# Nanobody substitutions against ROS kinase from Rhizoctonia solani

The target is a protein from Rhizoctonia solani annotated as proto-oncogene tyrosine-protein kinase ROS, and the sequence used may represent a single domain.

Target sequence: MDQSIRWAAPELLEGREAPTDKGDIYSLGMTILEVLTGSQPYAGIDALTALENIISGKLPERPEKYLPSGSKPADLLWSLLNDCWAYDPQQRPAAAKVQDKLGSLVAKFTQEFSAGV

The site is largely helical, with a hydrophobic patch bordered by charged residues and a short loop. The binder is a 125-residue nanobody.

Starting binder sequence: EVQLVESGGGLVQPGGSLRLSCAASGFTVSGSNIAWFRQAPGKEREGVSGIYVRVGITYYADSVKGRFTISSDNAKNTVYLQMNSLRPEDTAVYYCARARRGKGSPFNLEAMEYWGKGTLVTVSS

Predicted complex (target, then binder):
């Protein structure tokens, strides 16, 4: 198993439940956060504290520099990330729903870039 | 029935070593957060060391860092505390405990749901 605990779902880190594809959705959310910020999840926090945050359900802070509150695309993406991080694995979205929402957001950013030329 | 049984306590001279064992039954240590606490006469119970067994992350009170080492043997369903360079102030009853699921705060007594009966360690000339 990869020892990158900052991307792993709480049920996987405790080892009390078998892994499922819902753990992968949680990890996908953390990977998206890493891509957006250029930093690992819980940047500036030591490994033990990061582990404890994950196990207790304390989520990463919203990176306002990259996802400013009040921006509709940023709010939608942040909402999607929080859905991926639902503590109960059964409340996390299916991969197809995440892909669809992500694709819609990417198209929106692409249109913005084109309009700016 | 969840049980934790400590063993390995005893009388040792300053500078000596002991290894404590915490044998678990009714659950597997591989899926658990296990911690050692100690209580000296007339003092409050305090955290010593702990381990998140699944991920292998360990932590220590400042007073024991570099002298104590926590480990697990999943095949024996047991957690160990190797205590080296013992000092008279290490004299205490040592308890192992299992944290509640989702309560991973280190050394928080209120986060612990199961306790062993303890094993006495006496460090004296």

All structures and binding outcomes here are computed predictions, not experimental measurements. Numbering runs sequentially along each chain and follows no antibody scheme.

Initially, binder CDR2 residues Tyr52, Val55, Ile57 and Tyr59 cover the patch formed by target Ile5, Leu13, Leu48, Leu51 and Ile55, while binder Arg54 lies against target Leu13 and Gly15. CDR3 meets target Glu14, Arg16 and Glu52. Each mutant is made from, and compared with, the best design so far.

## p.Tyr59Gly/p.Ala99Leu/p.Arg100Asn

This mutant ranks far worse than the starting design and cannot be placed reliably on the target. Glycine removes the ring that binder Tyr59 rests on target Leu48, whereas binder Ala99 and Arg100 have no steady contacts to lose. Lost hydrophobic cover is a plausible cause, but so is a reshaped CDR3.

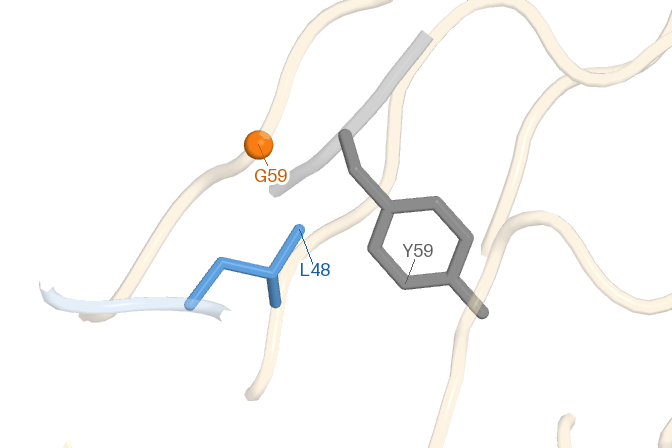
Binder p.Tyr59Gly is shown beside target Leu48, with the old side chain gray, the new one orange and the target blue. The close-ups each come from a single predicted structure, whose polar contacts are dashed; some don't hold up in repeat predictions, and the text doesn't count them.

## p.Tyr52Ala/p.Arg98Tyr/p.Arg101Gln

Computed binding drops sharply, and no dependable model of the complex emerges. Binder Tyr52 lies against target Leu48, Leu51 and Ile55 and hydrogen-bonds to target Glu52, a dual role that alanine cannot fill. That loss may outweigh any relief from removing the positive charge of binder Arg101 near target Arg16.

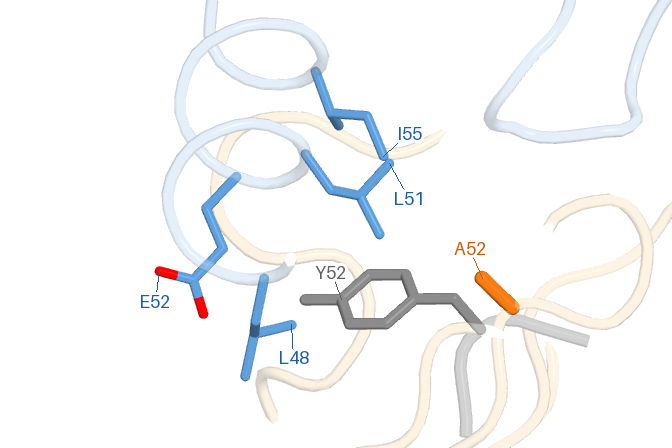
Binder p.Tyr52Ala is shown with target Leu48, Leu51, Glu52 and Ile55.

## p.Val55Met/p.Tyr59Phe/p.Gly104Arg

These substitutions are predicted to be severely damaging, leaving the binder's position uncertain. Binder Val55 fits against target Ile5, Leu13 and Leu51, where methionine may be too long. The binder also loses the Tyr59 hydroxyl and gains bulk where Gly104 skims target Glu52 and Ile55, so no single cause can be assigned.

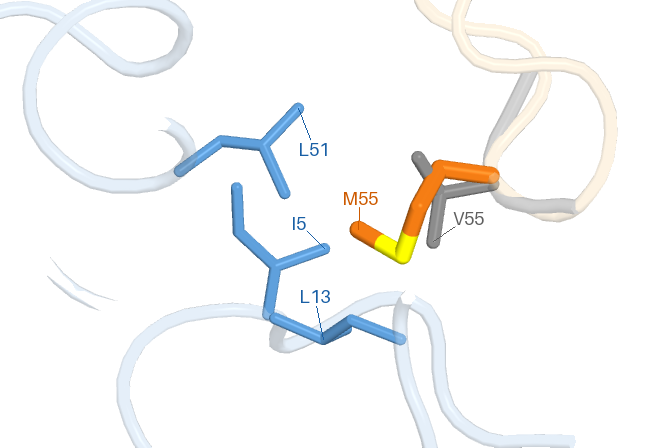
Binder p.Val55Met is overlaid on the earlier pose beside target Ile5, Leu13 and Leu51.

## p.Tyr52Arg/p.Gly102Leu/p.Gly104Lys

The combination ranks far worse and yields no trustworthy placement. Arginine puts a charge where binder Tyr52 covers hydrophobic target side chains. Leucine may also restrict the backbone through which binder Gly102 hydrogen-bonds to target Glu14, since glycine adopts conformations that other residues resist.

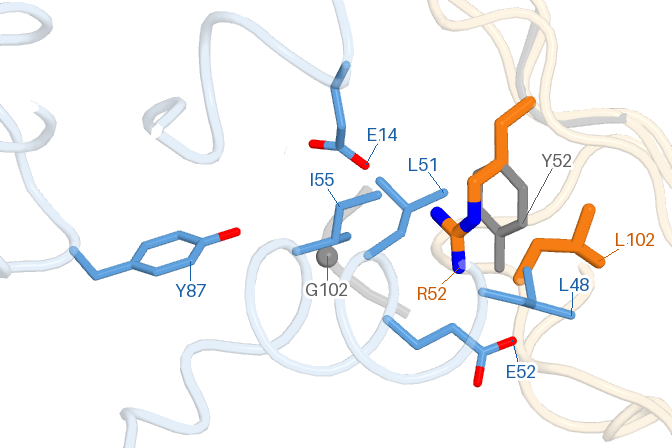
Binder p.Tyr52Arg/p.Gly102Leu is overlaid on the earlier pose with target Glu14, Leu48, Leu51, Glu52, Ile55 and Tyr87.

## p.Tyr59Met/p.Ser105Tyr

This pair is predicted to destabilize the complex greatly, and its geometry is unresolved. A flexible chain replaces the flat ring on target Leu48, while a large ring replaces binder Ser105, which only grazes target Glu52. Either poorer packing or crowding could be responsible.

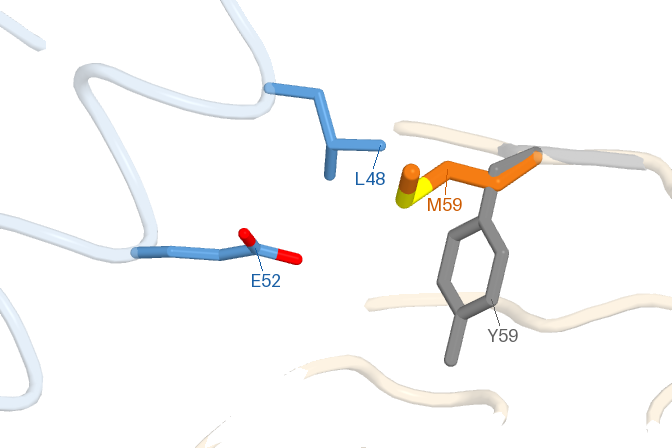
Binder p.Tyr59Met is superimposed on the earlier pose near target Leu48 and Glu52.

## p.Asn33Val/p.Arg54Leu/p.Val55Trp

Computed binding goes down steeply, with no credible bound arrangement. Tryptophan may overfill the space that binder Val55 occupies against target Ile5, Leu13 and Leu51. However, the binder also gives up Arg54 beside target Leu13 and Gly15, and the polar Asn33 near target Glu14.

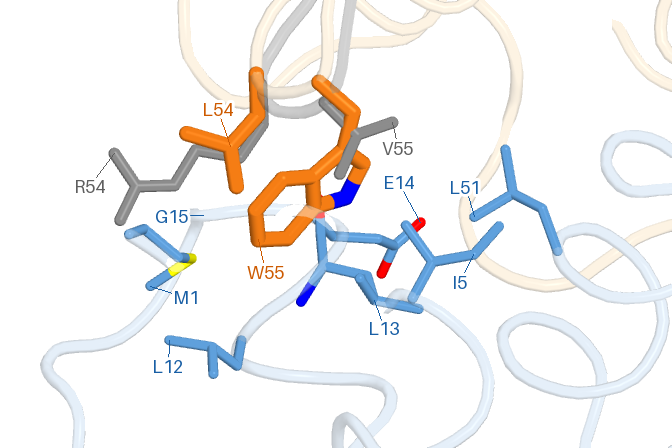
Binder p.Arg54Leu/p.Val55Trp is overlaid on the earlier pose with target Ile5, Leu12 to Gly15, and Leu51.

## p.Ser30Thr/p.Arg54Asp

The mutant ranks far worse, and its contacts cannot be modelled with confidence. Binder Ser30 has no steady target contact, which makes position 54 the likelier cause. Aspartate lacks arginine's reach along target Leu13 and Gly15 and may be repelled by target Glu14.

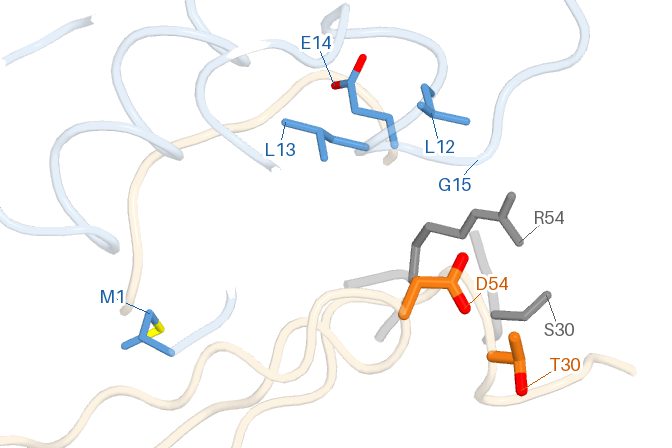
Binder p.Ser30Thr/p.Arg54Asp is shown with target Met1 and Leu12 to Gly15.

## p.Arg54Tyr/p.Arg101Lys

Together these substitutions are predicted to be tolerated, ranking about level with the starting design, and they are not kept. Binder Tyr54 spreads along target Leu12, Leu13, Glu14 and Gly15, while binder Lys101 still lies against target Arg16. Arginine thus appears replaceable at position 54, although the broader contact brings no net gain in this pairing.

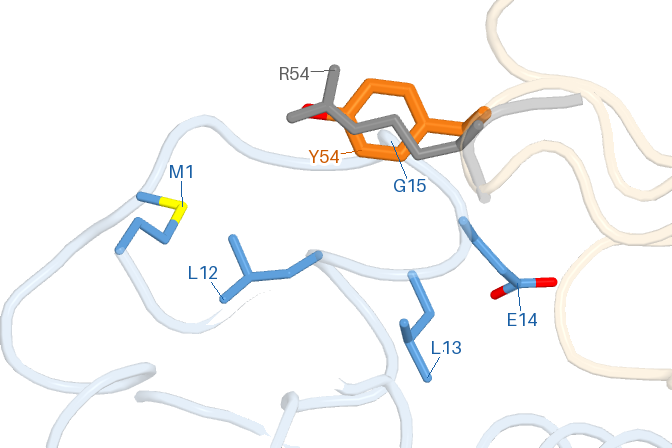
Binder p.Arg54Tyr is shown with target Met1 and Leu12 to Gly15.

## p.Asn33Tyr/p.Arg54Lys/p.Arg98Lys

A large fall in computed binding follows, and the binder has no reliable orientation. Lysine preserves charge but lacks arginine's flat, hydrogen-bonding guanidinium group, which may matter beside target Leu13 and Gly15. Tyrosine could also crowd the spot where binder Asn33 brushes target Glu14 and Ile55.

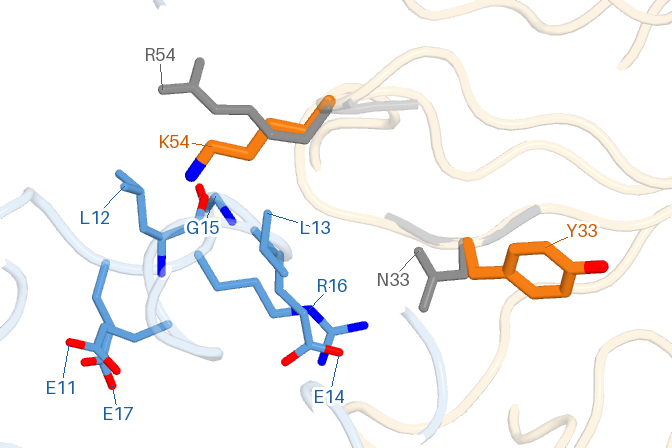
Binder p.Asn33Tyr/p.Arg54Lys is superimposed on the earlier pose along target Glu11 to Glu17.

## p.Pro106Arg/p.Met112Tyr

This mutant ranks far better and becomes the best design so far. Where binder Pro106 simply rests on target Glu52, Arg106 keeps that contact and adds a salt bridge to it, a hydrogen bond to target Thr49 and packing against target Leu48. Elsewhere, binder Arg101 gains a hydrogen bond to the backbone of target Glu14.

Arginine seems suited to this edge of the patch because its long stem can cover leucine while its charged tip meets polar neighbours. Binder Tyr112 makes no steady target contact, so Arg106 is the likelier contributor, though it is not tested alone.

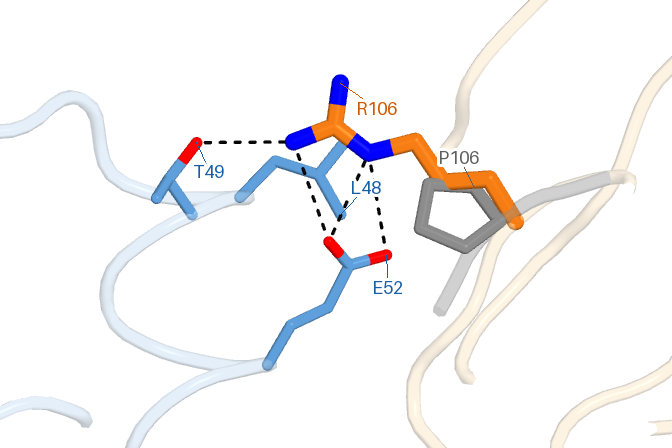
Binder p.Pro106Arg is shown with target Leu48, Thr49 and Glu52.

## p.Gly56Ser/p.Ile57Leu/p.Arg101Pro

Computed binding is essentially unchanged, and the substitutions are not carried forward. Binder Leu57 retains target Leu48 and Leu51 but loses target Ile5, and binder Ser56 makes no steady contact. Binder Pro101 gives up the hydrogen bond to target Glu14 and the packing on target Arg16, while binder Arg54 leaves target Gly15. These contacts appear dispensable, unless something unseen offsets their loss.

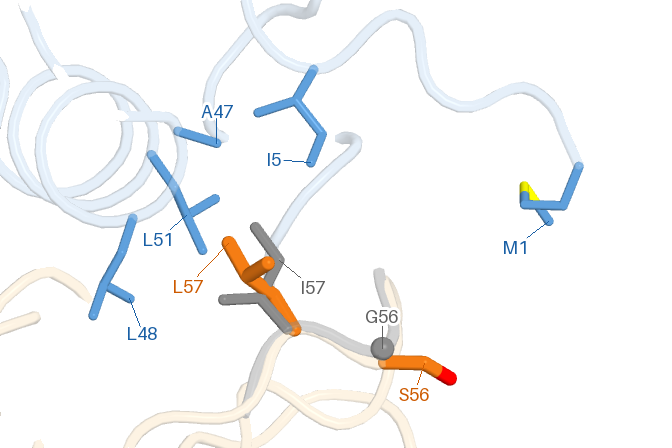
Binder p.Gly56Ser/p.Ile57Leu is shown with target Met1, Ile5, Ala47, Leu48 and Leu51.

## p.Arg54Thr/p.Tyr59Asp/p.Arg106Glu

This set is predicted to destabilize the complex severely, and no convincing pose remains. Glutamate at binder position 106 would face target Glu52 with a like charge in place of a salt bridge, and aspartate is a poor partner for target Leu48. Threonine is probably too short to keep the hydrogen bond that binder Arg54 now makes to the backbone of target Leu12.

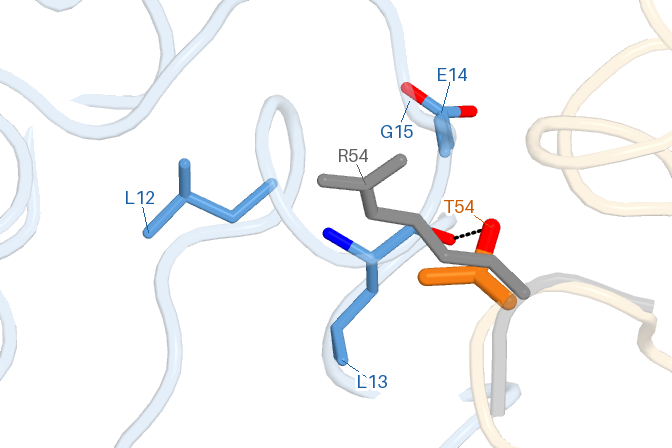
Binder p.Arg54Thr is shown along target Leu12 to Gly15.

## p.Arg54Lys/p.Val55Ile/p.Tyr59Ala

The mutant ranks far worse, with its placement in doubt. Alanine removes most of the side chain covering target Leu48. The milder substitutions may also contribute, since lysine could lose the bond to the target Leu12 backbone and isoleucine adds bulk against target Ile5 and Leu51.

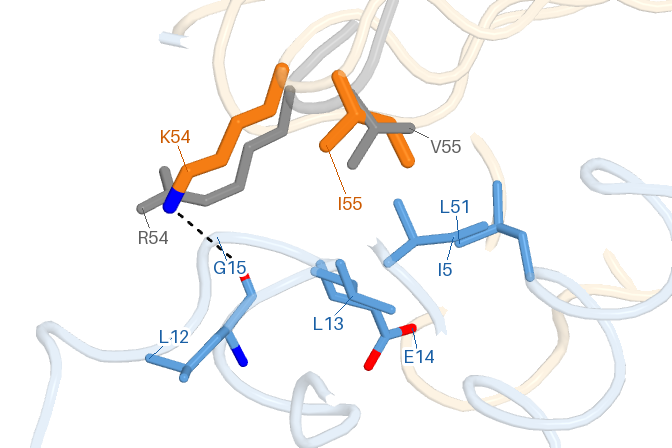
Binder p.Arg54Lys/p.Val55Ile is shown with target Ile5, Leu12 to Gly15, and Leu51.

## p.Ser30Asp/p.Gly56Arg/p.Lys103Tyr

These substitutions are predicted to be advantageous, and all enter the best design so far. Binder Lys103 only grazes target Ile55, and Tyr103 adds an equally light touch on target Glu14. Binder Asp30 and Arg56 have no steady target partners, and binder Arg54 loses its packing against target Gly15. The contacts do not explain the gain.

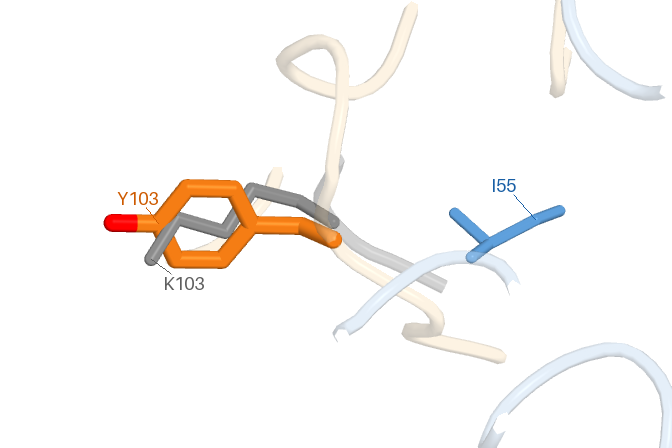
Binder p.Lys103Tyr is shown beside target Ile55.

## p.Tyr59Met/p.Gly102Lys/p.Tyr103Phe

Computed binding falls far below that of the best design so far. Binder Met59 still lies against target Leu48, and binder Phe103 still brushes target Ile55, though no longer target Glu14. The clearest change is at binder position 102, where lysine loses glycine's backbone hydrogen bond to target Glu14. This suggests a need for glycine, although methionine may also be an inadequate substitute for the ring.

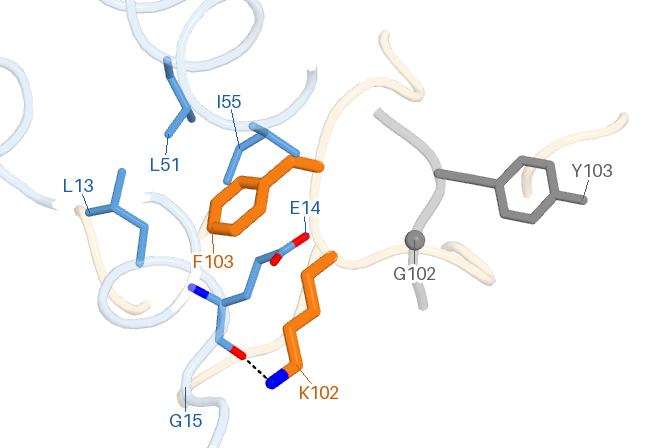
Binder p.Gly102Lys/p.Tyr103Phe is shown with target Leu13 to Gly15, Leu51 and Ile55, with the old binder overlaid on the new pose.

## p.Val55Tyr/p.Arg101Lys/p.Gly102Tyr

The combination is predicted to be highly damaging and gives no dependable complex. Large rings replace binder Val55, against target Ile5 and Leu51, and binder Gly102, bonded to target Glu14. Because binder Lys101 is tolerated in an earlier mutant, crowding by either ring is the more plausible cause.

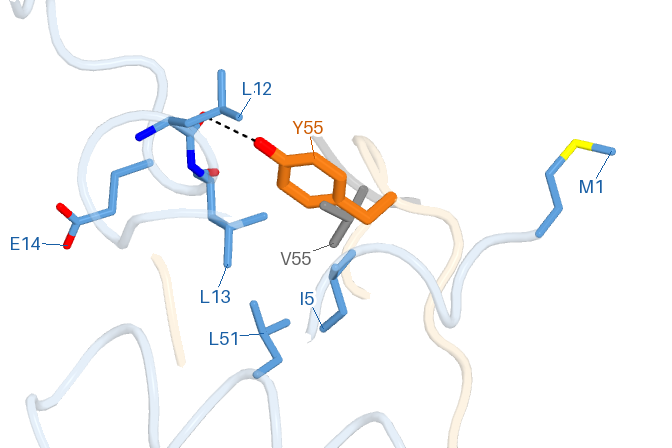
Binder p.Val55Tyr is shown with target Met1, Ile5, Leu12 to Glu14, and Leu51.

## p.Val29Ile/p.Ile57Phe/p.Arg101Pro

This mutant ranks about the same and is not kept. Binder Phe57 extends the packing on target Leu48 and Leu51 to Ile5 and Ala47. Binder Val55 gains target Leu13, and the backbones of binder Gly31 and target Gly15 form a hydrogen bond.

In exchange, binder Tyr52 loses its packing on target Leu48 and Glu52 and its hydrogen bond to the latter, and binder Pro101 only brushes target Glu14. Gains and losses may cancel, with binder Ile29 making no steady contact.

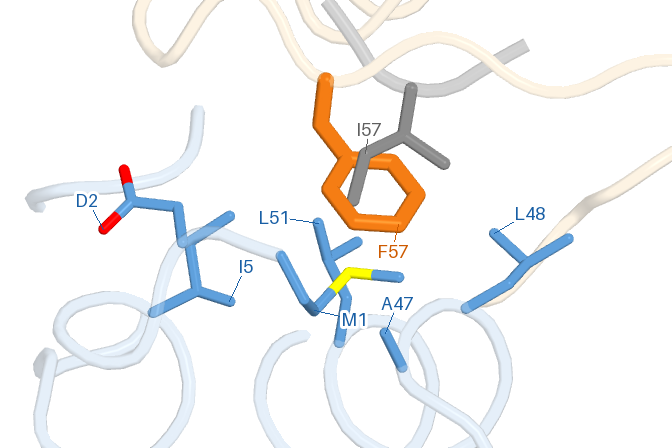
Binder p.Ile57Phe is shown with target Met1, Asp2, Ile5, Ala47, Leu48 and Leu51.

## p.Val29Ile/p.Ile34Met/p.Tyr103Leu

Computed binding goes up, and all three substitutions are carried forward. Binder Leu103 keeps light contact with target Glu14 and Ile55 and now reaches target Ser56. The backbone of binder Gly104 gains a hydrogen bond to that serine, and binder Arg54 again meets target Gly15. Leucine may let CDR3 settle closer, although binder Ile29 and Met34, which lack steady target contacts, could help indirectly.

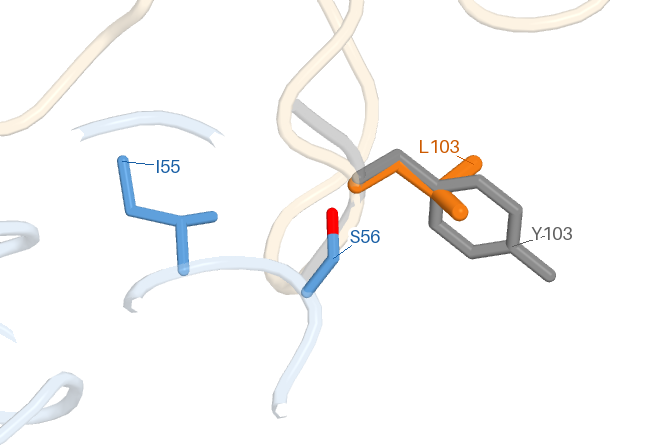
Binder p.Tyr103Leu is shown with target Ile55 and Ser56.

## The resulting design

The last mutant is the best overall, ranking far better than the start with a confidently predicted interface. Relative to the start, it carries p.Val29Ile/p.Ser30Asp/p.Ile34Met/p.Gly56Arg/p.Lys103Leu/p.Pro106Arg/p.Met112Tyr.

Final binder sequence: EVQLVESGGGLVQPGGSLRLSCAASGFTIDGSNMAWFRQAPGKEREGVSGIYVRVRITYYADSVKGRFTISSDNAKNTVYLQMNSLRPEDTAVYYCARARRGLGSRFNLEAYEYWGKGTLVTVSS

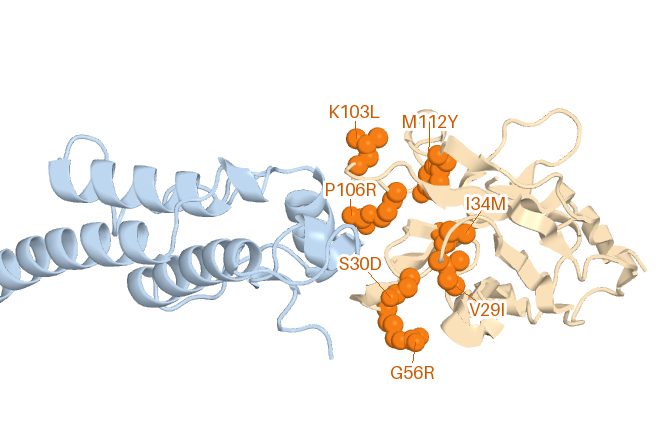
The final complex is shown with the target pale blue, the binder pale orange and side chains that differ from the start as orange spheres.

## What this target wants from a binder

Every mutant combines substitutions, so preferences at single positions are inferences. In CDR2, the predictions favor hydrophobic cover for target Ile5, Leu48, Leu51 and Ile55. The binder supplies it through Tyr52, which also hydrogen-bonds to target Glu52, a compact Val55, Tyr59, and a hydrophobic residue at 57, where leucine and phenylalanine appear acceptable in place of isoleucine. Binder position 54 suits arginine or tyrosine along target Leu12 to Gly15.

In CDR3, the predictions favor binder Arg106 against target Leu48, Thr49 and Glu52, and glycines at binder positions 102 and 104, whose backbones bond to target Glu14 and Ser56, respectively. Binder Leu103 accompanies the best result, while position 101 tolerates lysine or proline.

The predictions argue against replacing binder Tyr52 or Tyr59, enlarging Val55 or either of those glycines, and placing acidic side chains at binder positions 54, 59 or 106.